# Mutating a helical minibinder against endonuclease YncB

The target was YncB, an endonuclease of the thermonuclease family from Pseudomonadota. Its binding site ran across strands bearing exposed hydrophobic side chains and onto neighbouring loops and helices, with several arginines along the way.

Target sequence, possibly one domain of the protein: MPAAVLLCLVIAVGDGDSLSARCDASQRPLQVRLATIDAPELRQAFGQAARSGLQGLCLHQRAQMHTLGHDAYGRTLAHVRCRGQDAAAAQVGAGLAWVPSRQAASQPQLYRLQQQARASGAGLWAQRRPMPPWDYRRRHGQP

Starting binder sequence: MKKEEKIKKIAKETYEQAYKNFLEANKILKKIGQKLLTEEDFAEIFYNMLVDELKSFLLELEEE

Predicted complex (target, then binder):
Amino acid sequence: MPAAVLLCLVIAVGDGDSLSARCDASQRPLQVRLATIDAPELRQAFGQAARSGLQGLCLHQRAQMHTLGHDAYGRTLAHVRCRGQDAAAAQVGAGLAWVPSRQAASQPQLYRLQQQARASGAGLWAQRRPMPPWDYRRRHGQP
Amino acid sequence: MKKEEKIKKIAKETYEQAYKNFLEANKILKKIGQKLLTEEDFAEIFYNMLVDELKSFLLELEEE
């Protein structure tokens, strides 16, 4: 799929790394996943905080979206900018999302932000032994 | 029972949040002269929000 840049109204935030947005009046809203991060599940520690962070940044904003394709569940994978900020970077910098290790090599700036958030104890990094969402899902039988 | 009551609460709260989001989005769309979101759009937004909430609820139940 070729990359496209869209300007979309964010209508809803599902969790700390997902949202719904209307990009074209003739189309139904897109279900969007932020491509490079993984936020805590809603009922996992910091899950509601991660949702609130993305809500505060993006909800009801005209977001700039750079689409990358679709995930296995049919959601649109995208890089999203809200209020002039990269949403993934904002979530990671605030300690509200993880950069999975497979993304670290291709996303050195996000990885650095994660290390800065860890060092400062931001958000989820205030926990002694924070559990990554992929481990949380594995313990509970979810991909 | 308790699980049934919790599901009803999740559905009610999710509906209320989706409706608030929908109304605010339509205020913005009206101000910028664009077509409003439809009832079908609301239903899709509510459905996706509810799926997210219920998925998280199921993960919580499996903890025990």

The 64-residue binder had two helices joined by a loop. Helix 1 lay against target L9, I11 and H60, while helix 2 stretched from target R28 past L42 and R43 to H140. All structures and outcomes described here, whether gains, losses or ties, were computed rather than measured. Each variant was made from the best design so far, called the current lead, and compared with it.

1. The mutation S56->D in helix 2 weakened the modelled interaction. The serine had rested against target L42 and R43 and hydrogen-bonded to the R43 backbone. Aspartate lacks serine's hydroxyl donor and brings a charge, which may have suited this spot poorly, but the variant could not be placed reliably on the target.

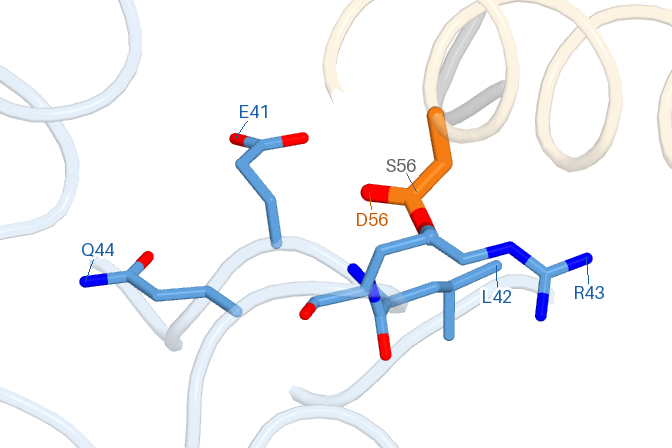
Binder S56->D, with the old side chain in gray, the new one in orange, and target E41, L42, R43 and Q44 in blue. The close-ups each come from a single predicted structure, whose polar contacts are dashed; the discussion ignores those that don't recur across predictions.

2. With L29->F in helix 1, predicted affinity fell sharply. The leucine had made a hydrophobic contact with target L9, whereas the variant had no dependable binding pose. Both side chains are nonpolar, so the size or flat shape of the ring was the likelier problem.

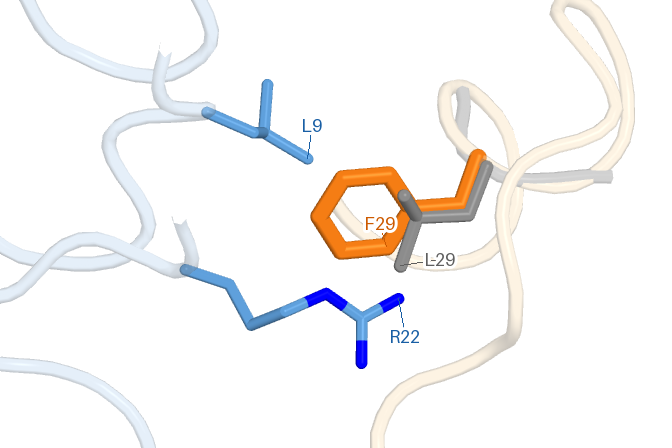
Binder L29->F, superimposed on the earlier design's pose, beside target L9 and R22.

3. The helix 1 variant N21->F was far inferior by the score. N21 had formed a backbone hydrogen bond with target H60, and after the mutation the binder's placement was uncertain. A compact polar residue may have fitted this close approach better than an aromatic one.

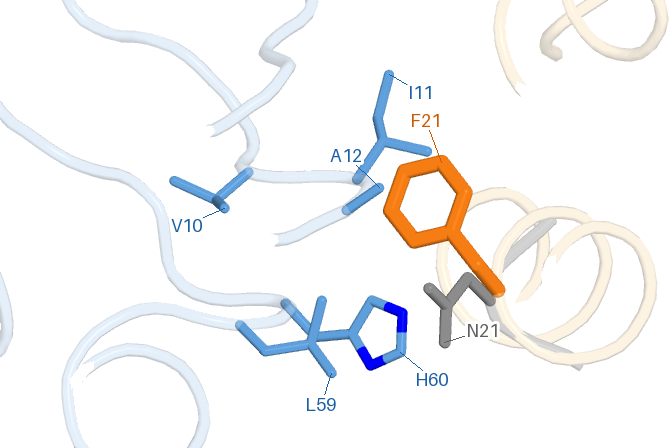
Binder N21->F, overlaid on the earlier design's pose, near target I11, L59 and H60.

4. The mutation E24->Q in helix 1 improved the modelled interface. Glutamine lay against target H60 just as glutamate had, keeping the shape while dropping the charge. Elsewhere, binder L36 in the loop gained a backbone hydrogen bond to target R22. A small shift in seating may have helped, since the local contact did not explain the gain. This variant became the current lead.

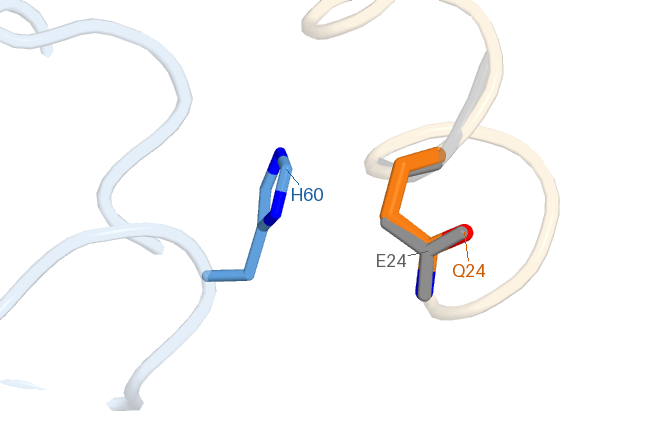
Binder E24->Q beside target H60.

5. After E53->K in helix 2, the modelled interaction became much weaker. The glutamate had touched target L42 and formed a salt bridge with target R51. No trustworthy pose emerged with lysine, probably because reversing the charge turned attraction to that arginine into repulsion.

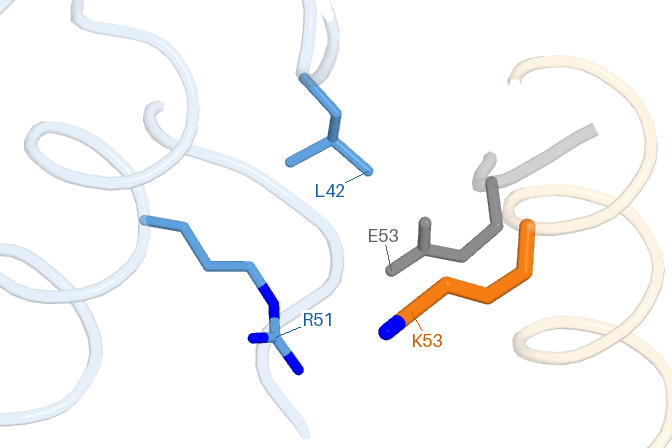
Binder E53->K with target L42 and R51.

6. Predicted affinity rose with D52->Q in helix 2. The aspartate had sat close to target D15, putting like charges together. Glutamine instead hydrogen-bonded to target D15 and S18 and settled against G14. The neutral, longer amide probably both relieved the repulsion and reached new partners. The mutation joined E24->Q in the current lead.

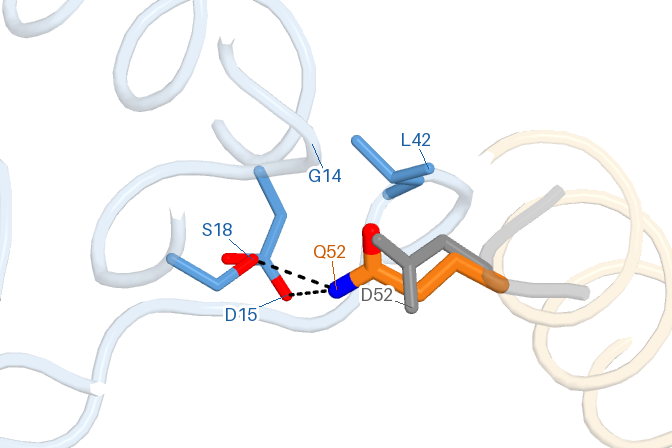
Binder D52->Q among target G14, D15, S18 and L42.

7. The modelled interface deteriorated greatly with I45->Y in helix 2. Isoleucine had contacted target I11, and tyrosine reached both I11 and A12, so the contacts alone did not account for the loss. The bulky ring and its hydroxyl may have fitted poorly where an aliphatic side chain had been.

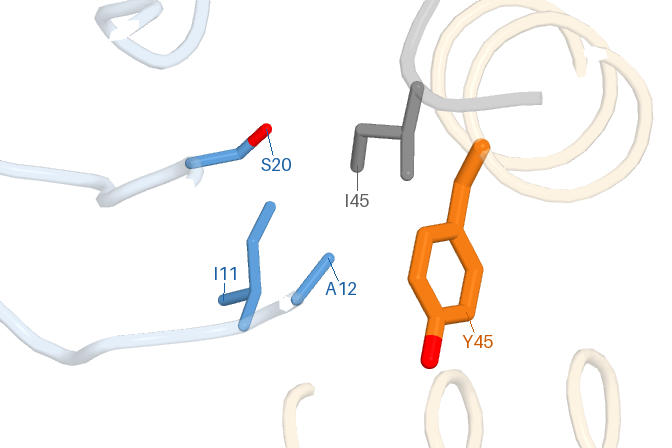
Binder I45->Y near target I11, A12 and S20.

8. The mutation D41->F in helix 2 caused a large fall in predicted affinity. Aspartate had lain against target P29, while the phenylalanine variant had no well-defined position on the target. With target R28 nearby, a small acid was plausibly a better match than a large nonpolar ring.

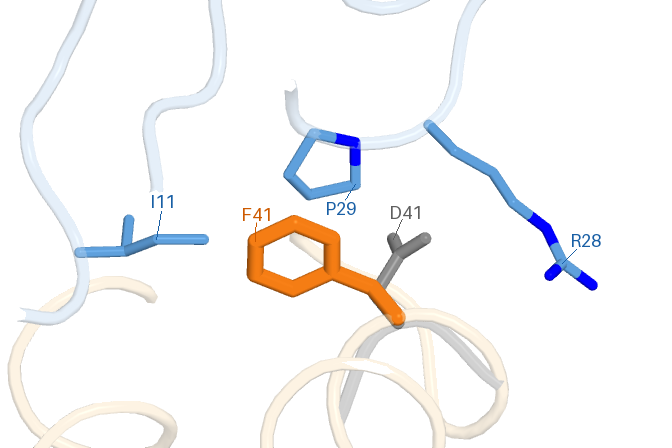
Binder D41->F, laid over the earlier design's pose, with target I11, R28 and P29.

9. S56->D, now made in the lead carrying Q24 and Q52, was far inferior by the score. Aspartate still touched target L42 and R43, kept the hydrogen bond to the R43 backbone and added a salt bridge with R43. However, serine's bond to the L42 backbone was gone, binder Q52 lost target G14 and S18, and binder F57 lost target R43. The new charge pair apparently did not repay the disturbance around it.

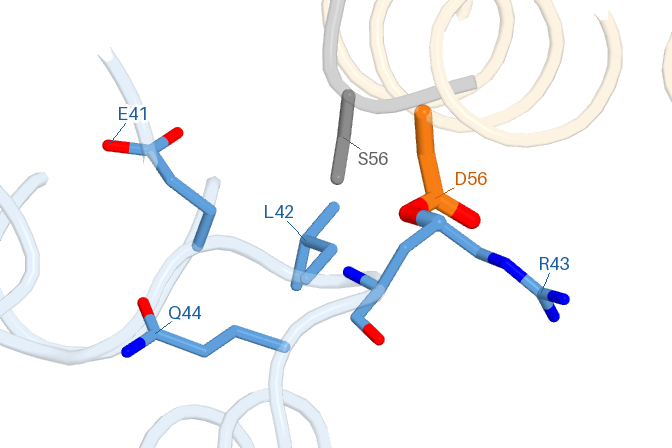
Binder S56->D beside target E41, L42, R43 and Q44.

10. N21->I in helix 1 weakened the modelled interaction severely. In the current lead, asparagine touched target L59 as well as making its backbone hydrogen bond to H60. The variant could not be positioned with confidence. Isoleucine is much smaller than phenylalanine, which suggested that ring bulk was not the only difficulty at this position.

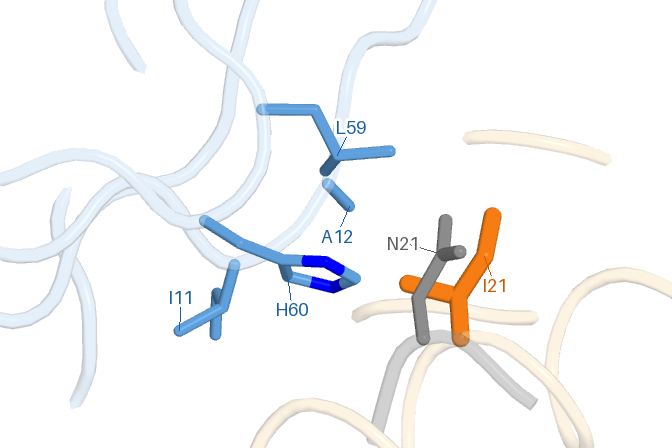
Binder N21->I near target I11, A12, L59 and H60.

11. With N21->K, predicted affinity dropped steeply. The arrangement against target L59 and H60 gave way to an uncertain pose. Since a flexible, charged side chain had failed like the hydrophobic ones, the site seemed to favor the particular size and neutral amide of asparagine.

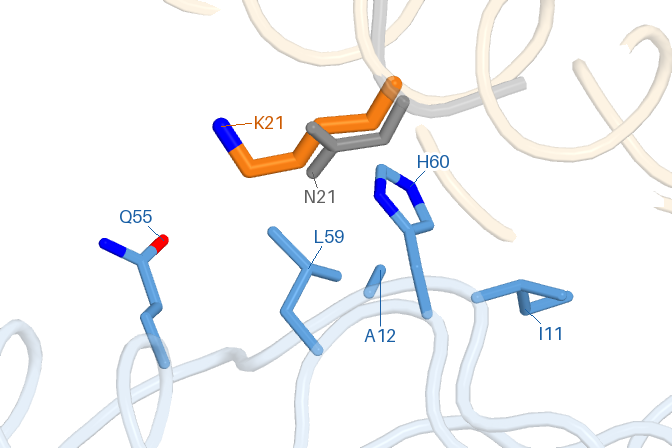
Binder N21->K with target I11, A12, Q55, L59 and H60.

12. The helix 1 mutation Q17->M strengthened the modelled interaction. Glutamine had made no consistent contact with the target, but methionine lay against target R51, and binder N21 gained packing against target H60. Arginine has a nonpolar stem and a flat head, either of which can suit a flexible hydrophobic partner. M17 was carried forward with Q24 and Q52.

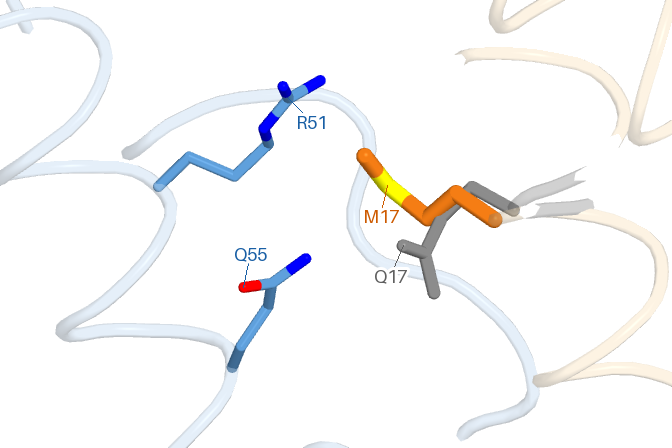
Binder Q17->M beside target R51 and Q55.

13. The variant I10->V in helix 1 was inferior by the score. Both side chains only grazed target R43. Farther away, binder N21 lost its packing against target H60, and target R28 lost a backbone hydrogen bond from binder E40 and a salt bridge with binder D41. The effect was presumably indirect, perhaps arising from looser packing between the binder's helices.

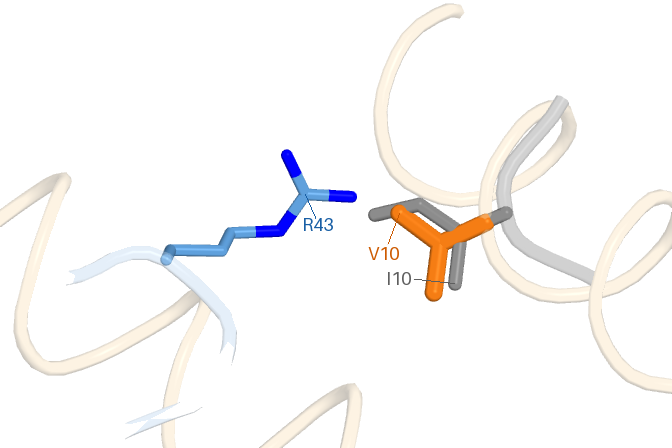
Binder I10->V and target R43.

14. With A25->M in helix 1, the modelled interface deteriorated markedly. The binder's alanine had sat directly against target I11, and methionine yielded no reliable pose. Where a methyl group already reaches the target, there is probably little room for a long side chain.

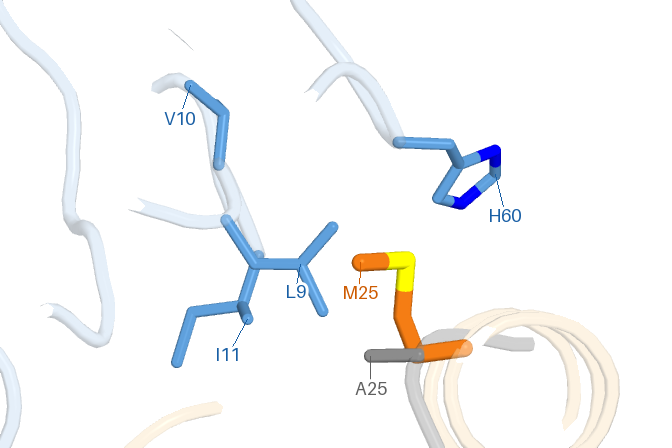
Binder A25->M near target L9, V10, I11 and H60.

15. S56->N in helix 2 lowered predicted affinity greatly. Asparagine kept serine's contacts and added hydrogen bonds to target E41 and the L42 backbone, while binder Q52 gained packing against target D15. However, binder D41 lost its salt bridge with target R28, F57 its contact with target R43, and E63 its hydrogen bond to target Y136. As with aspartate, a larger residue here seemed to gain locally at the expense of the wider fit.

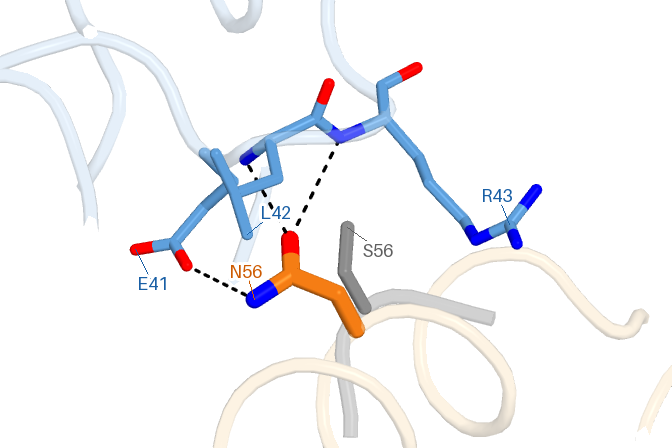
Binder S56->N with target E41, L42 and R43.

16. The loop mutation K35->P left predicted affinity essentially unchanged. Proline preserved the backbone hydrogen bond to target R22 and touched target A25. Binder L59 gained a contact with target R137, while binder E63 lost its hydrogen bond to target Y136. This position appeared to contribute mainly through its backbone, and the current lead kept lysine.

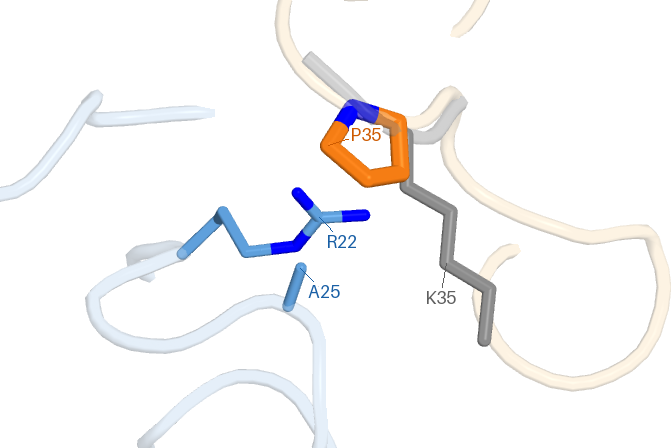
Binder K35->P beside target R22 and A25.

17. E44->D in helix 2 was about level with the current lead by the score. The shorter acid still formed a salt bridge with target R28, although binder N21 lost its packing against target H60. Arginine's flexibility may have accommodated either length. The mutation was not adopted.

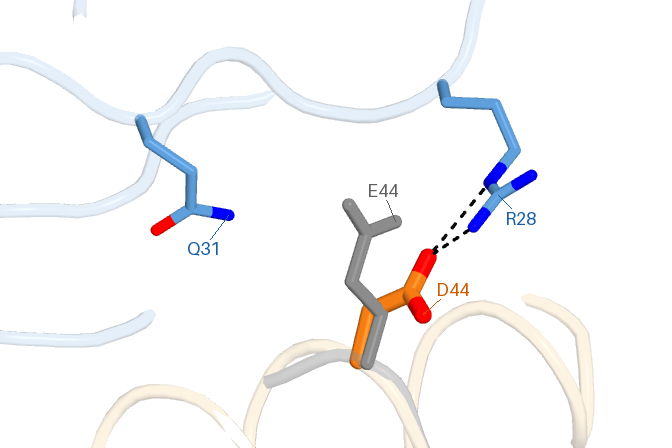
Binder E44->D near target R28 and Q31.

18. When N21->I was repeated in the lead containing M17, the modelled interaction became far weaker. Asparagine had nestled against target L59 and H60 with its backbone hydrogen bond intact, and isoleucine again left the pose unresolved. The added methionine evidently did not make N21 dispensable.

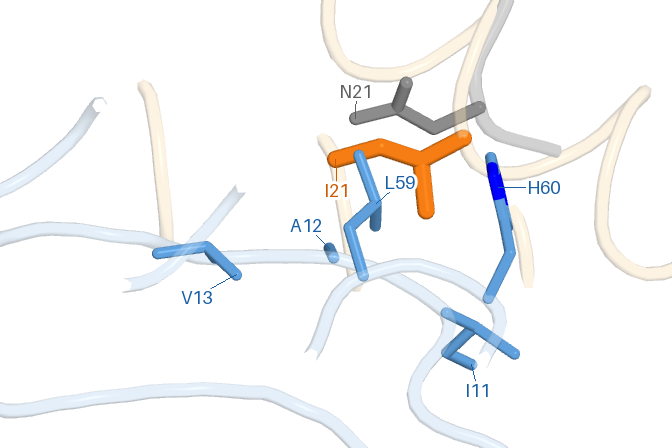
Binder N21->I, superimposed on the earlier design's pose, with target I11, A12, V13, L59 and H60.

19. The reversion Q24->E in helix 1 made little difference to the modelled interface. Either residue rested against target H60. The earlier advantage of glutamine was therefore uncertain, or depended on a background without Q52 and M17. The current lead retained Q24.

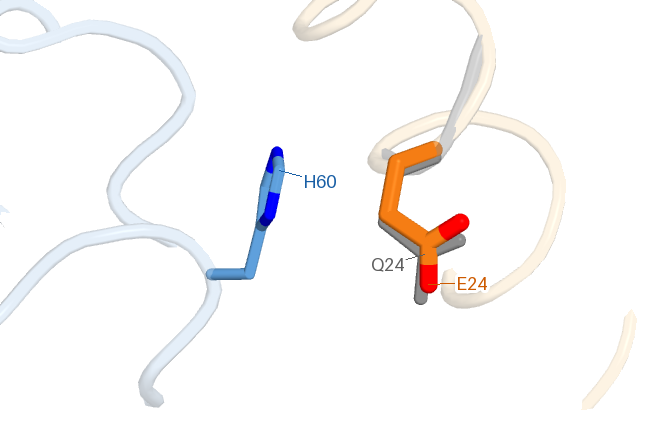
Binder Q24->E beside target H60.

The best design overall combined Q17->M, E24->Q and D52->Q. It was far superior to the starting binder by the score, and its interface was predicted with confidence.

Final binder sequence: MKKEEKIKKIAKETYEMAYKNFLQANKILKKIGQKLLTEEDFAEIFYNMLVQELKSFLLELEEE

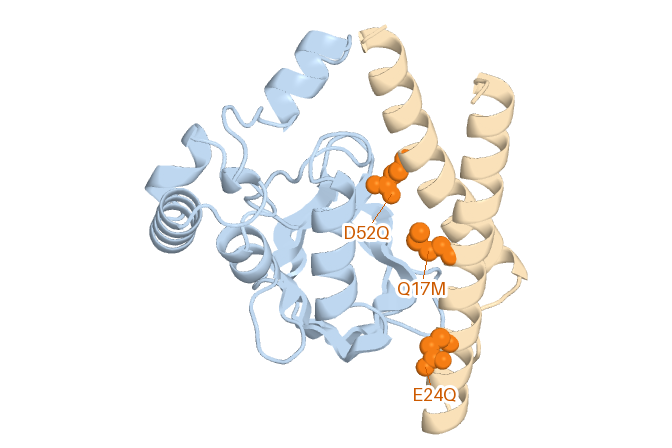
The whole final complex, with the target in pale blue, the binder in pale orange and the side chains that differ from the start as orange spheres.

For this target, the predictions favor aliphatic side chains over the strand residues L9 and I11, supplied here by binder A25, I28, L29, L37 and I45. Enlarging positions 25, 29 or 45 sharply lowered predicted affinity. They also favor two small polar residues, binder N21 against target L59 and H60, and binder S56 against target L42 and R43. Every replacement tried at either position was inferior, even those that added local bonds.

Around these contacts, the predictions favor acids facing the target's arginines: binder D41 and either acid at 44 toward R28, E53 toward R51, and E60, which was not varied, toward R43. Beside target D15 they prefer a neutral hydrogen-bonding glutamine at binder position 52, and beside target R51 a methionine at position 17. Binder positions 24 and 35 appear more tolerant. The changes to avoid are added bulk where the surfaces already meet, like charges across the interface, and trimming binder I10, which mattered in the models despite hardly reaching the target.